# Fitting a nanobody to the helical face of EsiB

A glycine sits in the middle of this site on EsiB, a secretory immunoglobulin A-binding protein from the Burkholderia cepacia complex. Having no side chain, it leaves an open spot on a helix otherwise lined with aliphatic and charged residues.

Target sequence: MDASYSEIIVRAEDALNSGNTRKTMALLRPLIEKGVPAALFLYSHFCISTSETDSEFDERRIGILHVLNDLGYAPGIYELGVCYETGDLVEVDKNIAAALYKKAAELGYPKGKLSHGLDLYHGSGGIKKSRALGLKFIRLAMDDNVEGAEVEWHRLKGTRT

Starting nanobody: QVQLVESGGGLVQAGGSLRLSCAASGFTLNNAFVAWFRRAPGKEREFVAAITPGDDITFYTDSVKGRFTISRDHAKNTVSLQMNSLRPEDTAVYYCATDGSRTRRLYWGQGTRVTVSA

Computed backbone of the complex, before any changes:
């Protein structure tokens, strides 16, 4: 992984946050064309309302998330899991969602650790129930400062809130 | 009925070229996300190339960049993969995939076999 790609992506994020989508695309396009996963991931998150319809954006976003899953890019795998859990962009399939959360967690993605940990604890989405292993993953997510992980840890460890 | 059909596969010597085509019936590819994937014997399917709707931005896995070109033909309702400078490691069944117009599922073709001999 070239460190220069990370710098360009940070600059593209800054441009996007300041509302400059023209600069965002100018910075991202070469990396998108090279298939750089982090650039594809960022490109999946914003609509260019002056040049595309909502439907075109939806198709781009879900298509890129499927490619990122194939590439093993954990943030994209996790977001595809959320899509299947909630029915956003795809039909709900909680078994697919749980498998994607497991894949993201095994790649070390913090949010995936929380979601997989909860699936393990409850036996959700076809995941073999294991409260002990579930708490271990939730603790790892808490140590990574994942939003909500600390609350879940204390609630499930037997601490009342 | 929605259907994707890949064609253009075959046997070719290393260094040669092939052009794959993906045709759709029952819907249009013109504003769809379309990707090519491949599966080599005994391996998992891997991403090869994609083209985005609307702006036709293309991107490729590293191993094919500079050798493969994905393109869209709006008039024929097809997406093609031009494969140049083929290598034995490009041997695989190649599949096109699309999310179709708002069906929210990927549709896959049956695949077309590409064999590159040393």
């Amino acid at each position: 992984m070239d460190a220069s790609y990370s710098e360009i992506i940070v600059r593209a994020e800054d441009a996007l946050n300041s509302g400059n989508t023209r600069k965002t695309m100018a910075l991202l396009r070469p990396l998108i064309e090279k298939g750089v996963p982090a650039a594809l991931f960022l490109y999946s998150h914003f609509c260019i309302s002056t040049s595309e319809t909502d439907s075109e954006f939806d198709e781009r976003r879900i298509g890129i998330l499927h490619v990122l899953n194939d590439l093993g890019y954990a943030p994209g795998i996790y977001e595809l899991g959320v899509c299947y859990e909630t029915g956003d962009l795809v039909e709900v399939d909680k078994n697919i969602a749980a498998a994607l959360y497991k894949k993201a967690a095994e790649l070390g993605y913090p949010k995936g650790k929380l979601s997989h940990g909860l699936d393990l604890y409850h036996g959700s989405g076809g995941i073999k129930k294991s409260r002990a292993l579930g708490l271990k993953f939730i603790r790892l997510a808490m140590d990574d400062n994942v939003e909500g992980a600390e609350v879940e840890w204390h609630r499930l460890k037997g601490t009342r809130t | 009925q929605v259907q994707l059909v890949e064609s253009g596969g075959g046997l070719v010597q290393a260094g040669g070229s092939l052009r794959l085509s993906c045709a759709a019936s029952g819907f249009t590819l013109n504003n769809a996300f379309v990707a090519w994937f491949r599966r080599a014997p005994g391996k998992e399917r891997e991403f090869v190339a994609a083209i985005t709707p609307g702006d036709d931005i293309t991107f490729y896995t590293d191993s094919v960049k500079g050798r493969f070109t994905i393109s869209r033909d709006h008039a024929k309702n097809t997406v093609s993969l031009q494969m140049n400078s083929l290598r034995p490691e490009d041997t695989a069944v190649y599949y096109c995939a699309t999310d179709g117009s708002r069906t929210r599922r990927l549709y896959w073709g049956q695949g077309t076999r590409v064999t590159v001999s040393a």

Numbering runs sequentially along each chain, without an antibody scheme. Every structure here is modelled, and every effect on binding comes from a computed interface score rather than a measurement.

The glycine is target G63, and the nanobody's F33 in CDR1 initially covers it along with target I64 and V67. CDR2 meets target E56, R60, Y43 and the patch around I32, framework residues lie against target D70, and CDR3 reaches target E59, I62 and H66. Each mutant is built on the best design so far, the incumbent, and compared with it.

## 1. T52Q

T52Q gives a poorer predicted binder and is dropped. In the incumbent, T52 of CDR2 rests against target R60. Glutamine is also polar but longer and unbranched, so it may not fit the same space. The mutant cannot be placed reliably, which leaves that explanation a guess.

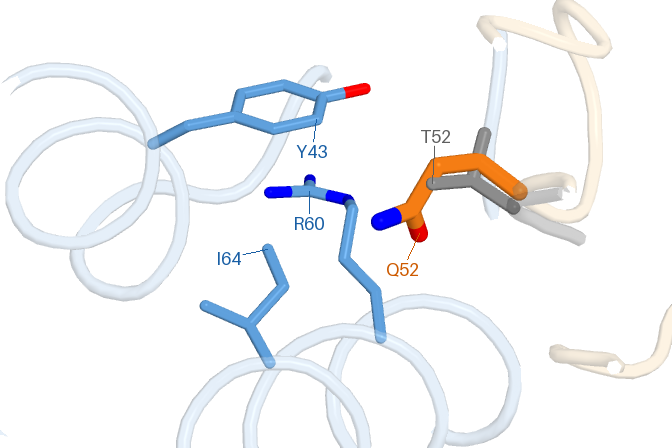
T52Q beside target Y43, R60 and I64, with the old side chain gray, the new one orange and target residues blue. The close-ups each come from a single predicted structure, whose polar contacts are dashed; the text goes by what most predictions agree on, which may be fewer bonds.

## 2. F33P

F33P is inferior by the score, so F33 stays. The substitution takes away the ring covering target G63, I64 and V67, and no dependable binding geometry emerges. Proline offers much less surface and restricts the backbone, and either could be the problem.

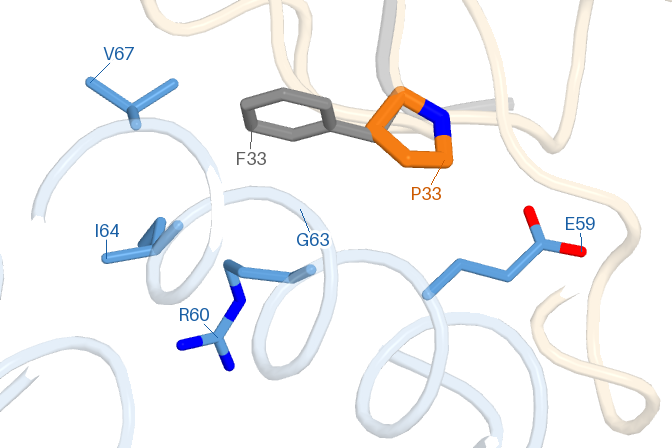
F33P laid onto the earlier design's pose, near target G63, I64 and V67.

## 3. R104L

R104L is predicted to diminish binding and is not kept. This CDR3 arginine only grazes target V90 and E91, and the leucine's position is uncertain, so the contacts explain little. Losing a positive charge beside an acidic loop may contribute.

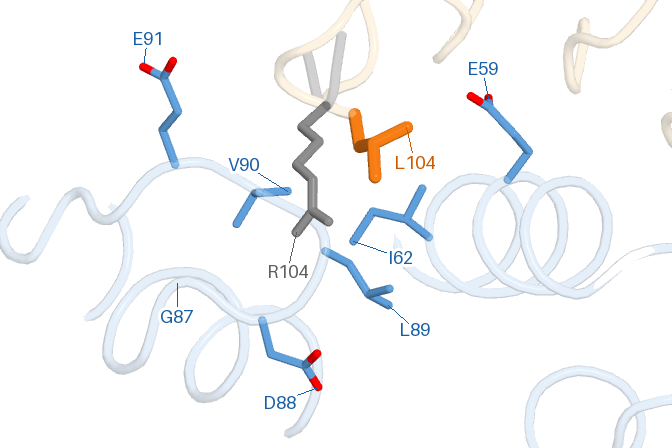
R104L with the target loop from G87 to E91.

## 4. F59K/R105H

With F59K/R105H the modelled interaction gets weaker, and the starting design remains the incumbent. Binder F59 lies against target I32, E33, G35 and L40, while binder R105 has no consistent partner. Putting a charged lysine on a partly hydrophobic patch is a plausible cost, but the mutant has no trustworthy pose and the two substitutions cannot be separated.

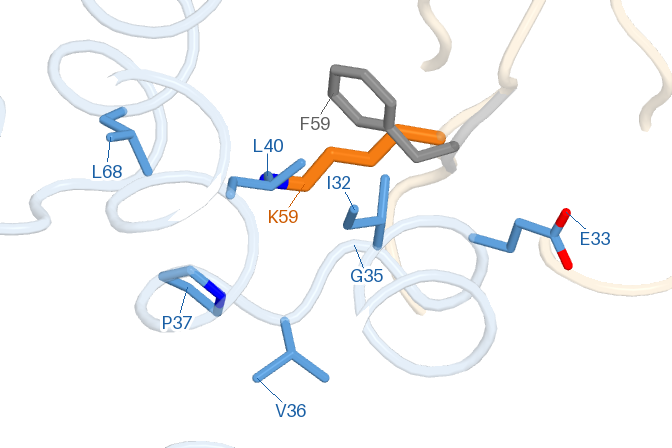
F59K laid onto the earlier design's pose, near target I32, E33, G35 and L40.

## 5. F33Y

F33Y makes a poorer predicted binder and is discarded. It adds just a hydroxyl to the ring over target G63, I64 and V67, yet the complex is no longer modelled with confidence. Perhaps the hydroxyl lands on nonpolar surface, where it would shed water without gaining a hydrogen bond.

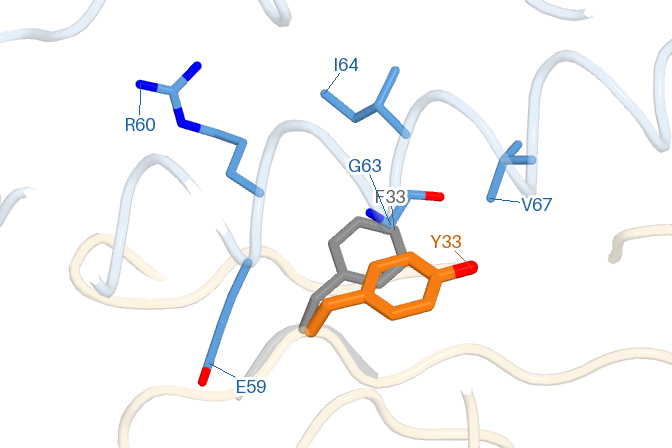
F33Y laid onto the earlier design's pose, with target G63, I64 and V67.

## 6. D99P

D99P is far superior by the score and becomes the incumbent. The CDR3 aspartate touches target I62 and E59, which puts two negative charges close together. Proline keeps the I62 contact without the charge, and further along the loop binder T103 now meets target E91 and binder R104 meets target I62. Relief of repulsion is a likely cause, possibly helped by a stiffer loop.

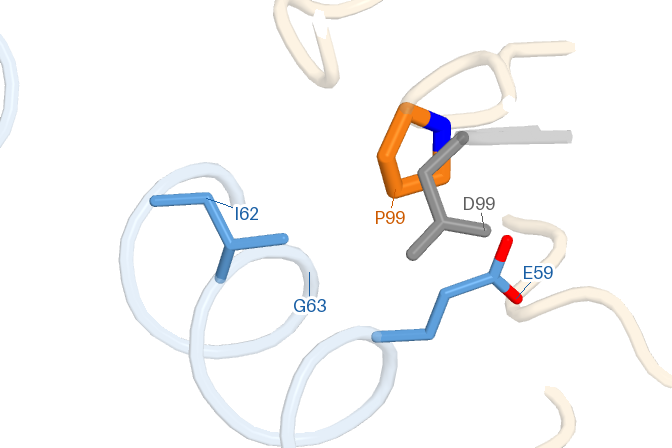
D99P next to target E59, I62 and G63.

## 7. R105S

R105S leaves predicted binding about the same, so the incumbent keeps its arginine. In that design, binder R105 leans on target Y84 and forms a salt bridge with target D93. Serine replaces both with a hydrogen bond to Y84. The trade may be even because salt bridges near solvent often add little.

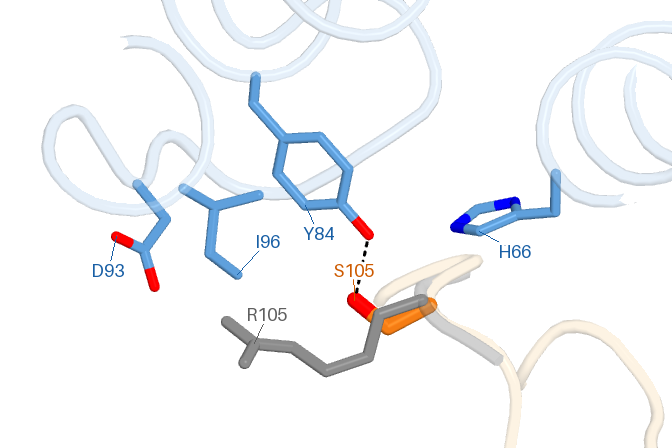
R105S with target Y84, D93 and I96.

## 8. F59I/G100S

F59I/G100S is predicted to boost binding, and both substitutions carry forward. Isoleucine holds on to target I32 and L40 but gives up the phenylalanine's contact with target E33. Next door, binder Y60 gains a backbone-to-backbone hydrogen bond with E33, and binder R105 picks up target I96. The smaller side chain may let the two backbones approach. Neither glycine nor serine at binder position 100 contacts the target consistently, though an effect on loop shape is possible.

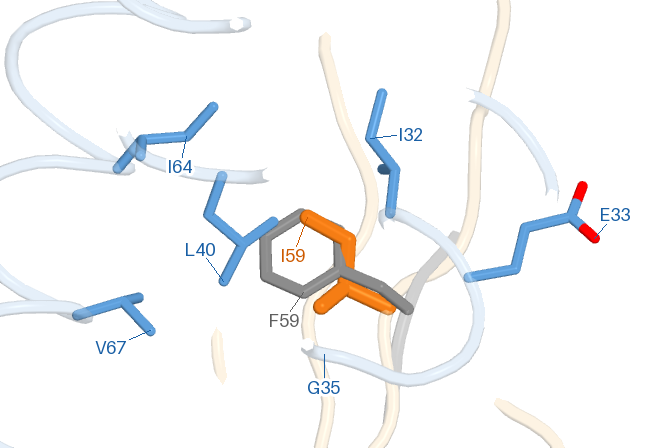
F59I among target I32, E33, L40 and V67.

## 9. P99E

The modelled interaction gets weaker with P99E, so proline stays. Glutamate still touches target I62 and adds a hydrogen bond to target H66, while binder D55 and S101 gain hydrogen bonds too. However, the backbone pairings of binder Y60 with target E33 and binder T103 with target E91 disappear. Those losses, together with the return of negative charge near target E59, plausibly outweigh the new bonds.

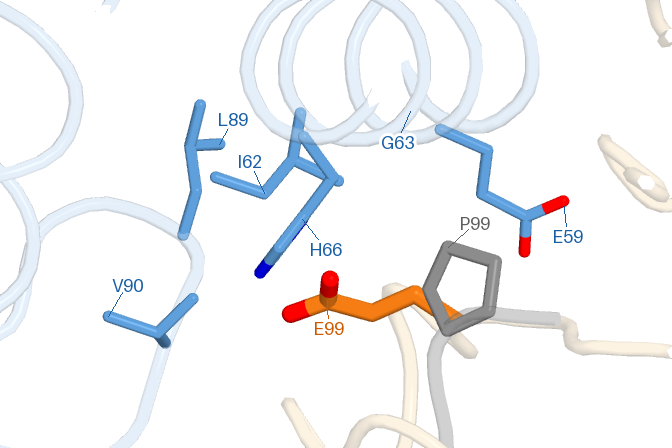
P99E with target E59, I62 and H66.

## 10. D55M

D55M yields a better predicted binder and takes over as the incumbent. The CDR2 aspartate hardly reaches target Y43, whereas methionine settles against I48 and S51 in a target loop. A flexible, nonpolar side chain seems to exploit surface that the short acid leaves unused. Elsewhere, the backbone of binder F33 gains a hydrogen bond to target E59, and binder K65 meets target K34.

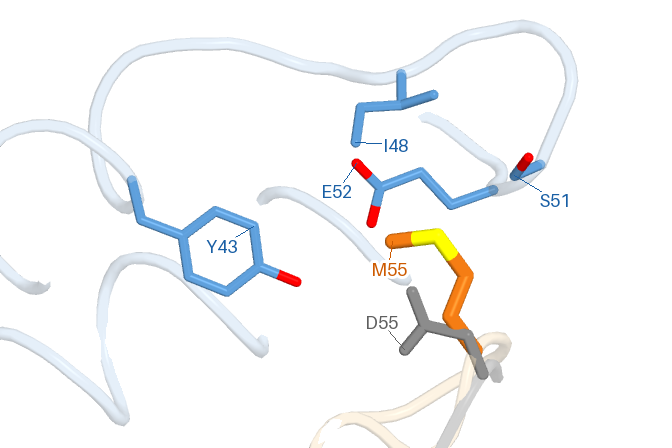
D55M near target Y43, I48 and S51.

## 11. M55D/T103R

M55D/T103R is far inferior by the score, and neither substitution is retained. Restoring aspartate exchanges the packing on target I48 and S51 for a glancing contact with Y43. Binder T103 lies against target E91 and pairs with its backbone, whereas arginine only brushes it. Mutant 10 suggests that losing methionine accounts for part of the drop, but the arginine's share is not isolated.

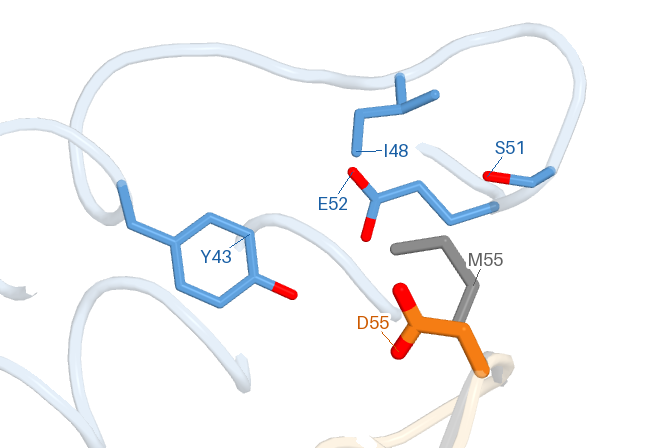
M55D near target Y43, I48 and S51.

## 12. T52K

T52K is predicted to diminish binding sharply and is rejected. It puts a long, positive side chain where threonine touches target R60, and the model finds no convincing placement. Charge repulsion may contribute, but neutral glutamine also loses here, so limited room is the simpler shared explanation.

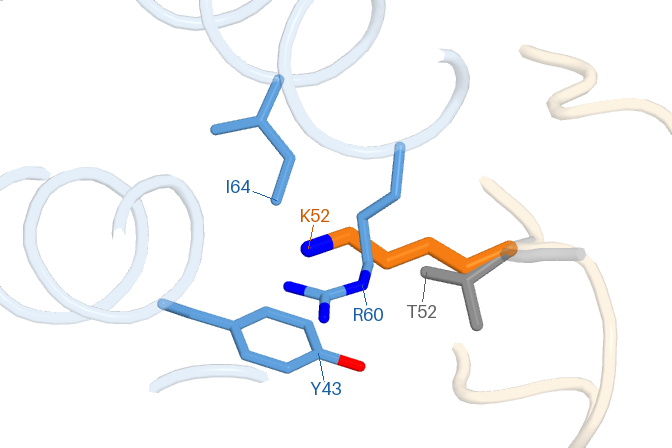
T52K laid onto the earlier design's pose, beside target Y43, R60 and I64.

## 13. F33W/P99Y

With F33W/P99Y the modelled interaction gets stronger, making this the new incumbent. Tryptophan lies over target E59, G63 and V67 and keeps the backbone hydrogen bond to E59, though it loses I64. The glycine presumably leaves room for the broad ring. Tyrosine retains target I62, adds E59 and L89, and hydrogen-bonds to the L89 backbone, so both its ring and its hydroxyl find partners.

Binder N31 also gains a hydrogen bond to target E56, and binder R105 a salt bridge with target E91, while binder F47, P53 and K65 give up some contacts. The improvement belongs to the pair, since neither substitution is tested alone.

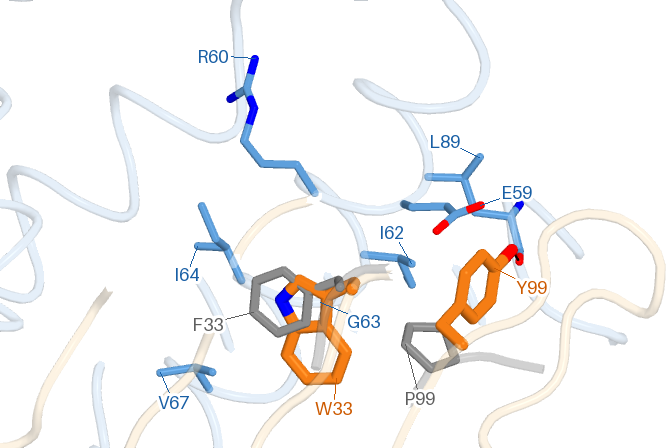
F33W/P99Y with target E59, I62, G63, V67 and L89.

## 14. Y99R/L106F

Y99R/L106F is a much poorer predicted binder, so the incumbent stands. Arginine keeps target E59, I62 and the hydrogen bond to the L89 backbone, and even adds a salt bridge with E59, but it no longer packs against L89. Phenylalanine touches target H66, as leucine does. These contacts do not explain so large a drop, and either substitution could be responsible.

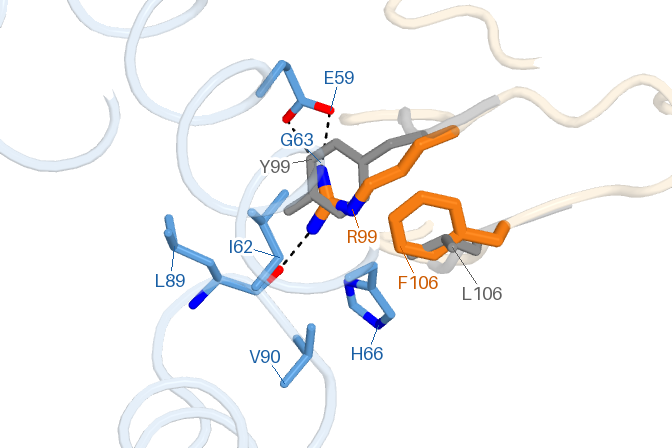
Y99R/L106F with target E59, I62, H66 and L89.

## 15. W33V/M55F

By the score, W33V/M55F is far inferior, and it is set aside. Valine is probably too small to replace tryptophan across target E59, G63 and V67, and a rigid phenyl ring may fit target I48 and S51 less well than methionine. Without a reliable model of the complex, neither idea can be checked.

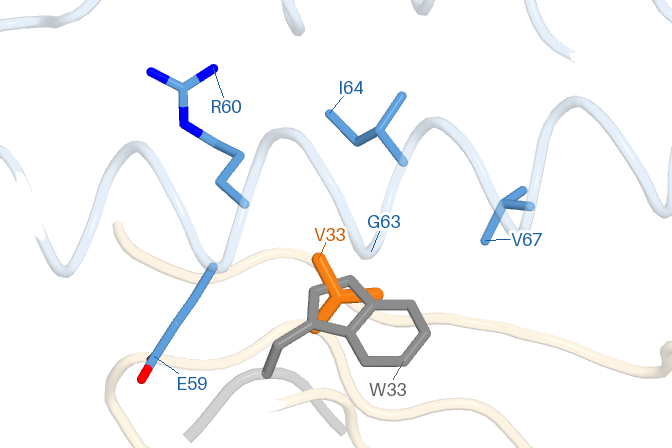
W33V by target E59, G63 and V67.

## 16. Y99L/R104Q

The modelled interaction gets much weaker with Y99L/R104Q, and both substitutions are dropped. Leucine keeps target E59 and I62 but loses the packing and hydrogen bond at L89. Glutamine still lies on target L89 and V90 but lacks the arginine's hydrogen bond to the G87 backbone. Together they appear to loosen CDR3's hold on this loop, and renewed contact between binder F47 and target D70 does not compensate.

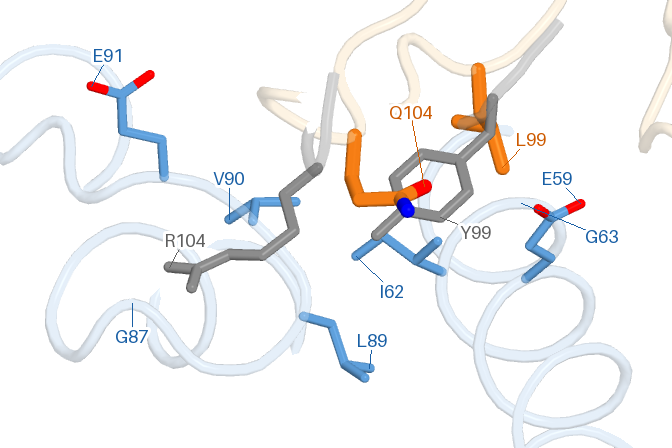
Y99L/R104Q with target E59, I62, G87, L89 and V90.

## 17. I59F

I59F is predicted to diminish binding, so isoleucine stays. Phenylalanine touches more of the target, adding E33 and V67 to I32 and L40, but binder Y60 loses its backbone hydrogen bond with target G35. This single reversion supports the reading of mutant 8, that extra bulk here may hold the backbones apart.

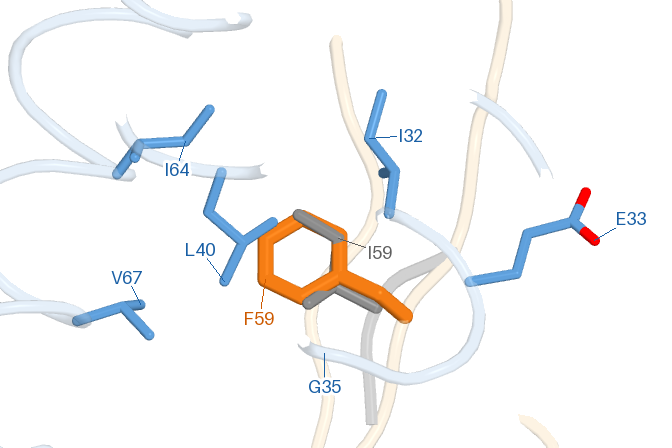
I59F among target I32, E33, G35, L40 and V67.

## 18. P53R

P53R gives a much poorer predicted binder and is not adopted. The CDR2 proline rests on target E56, so arginine might seem a natural partner, but the mutant cannot be positioned with any certainty. Proline may be needed to shape the loop, or nearby target R60 may repel the new charge.

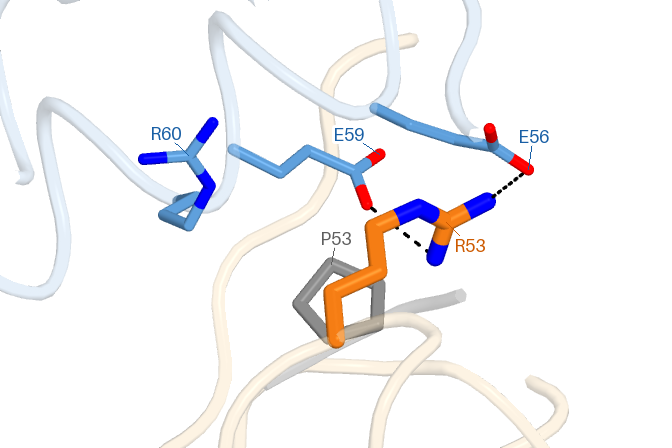
P53R near target E56, E59 and R60.

## What this target wants

The best design is mutant 13, which carries F33W/D55M/F59I/D99Y/G100S relative to the start. It is a far better predicted binder than the starting nanobody, and its interface is modelled with confidence.

Final sequence: QVQLVESGGGLVQAGGSLRLSCAASGFTLNNAWVAWFRRAPGKEREFVAAITPGMDITIYTDSVKGRFTISRDHAKNTVSLQMNSLRPEDTAVYYCATYSSRTRRLYWGQGTRVTVSA

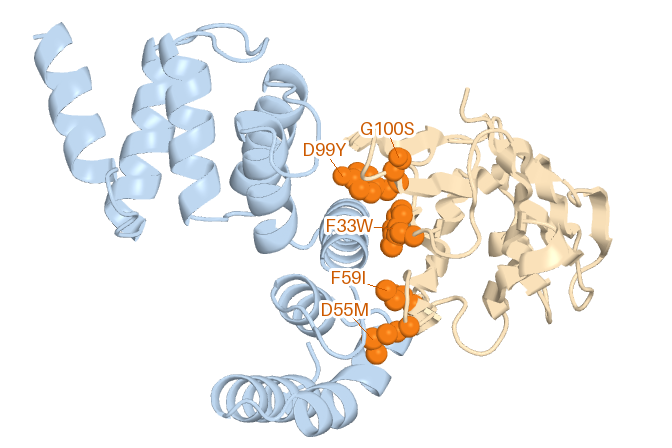
The final complex, with the target pale blue, the binder pale orange and side chains that differ from the start as orange spheres.

At the centre, the predictions favor a large aromatic at binder position 33 over target G63 and V67, with phenylalanine or tryptophan rather than tyrosine. At binder position 99 they disfavor an acid near target E59. Proline is a large improvement on aspartate, and tyrosine, introduced together with W33, extends to target L89. The best design also keeps T103, R104 and L106 in CDR3, with R104 holding the target loop from G87 to V90. Binder R105 looks more tolerant, at least of serine in an earlier design.

In CDR2, the predictions favor compact T52 and P53 against target R60 and E56, methionine at 55 for target I48 and S51, and isoleucine at 59 for target I32 and L40. They argue against long side chains at binder positions 52 and 53, and against gaining side-chain contacts at the expense of the backbone hydrogen bonds between binder Y60 and target E33 and G35.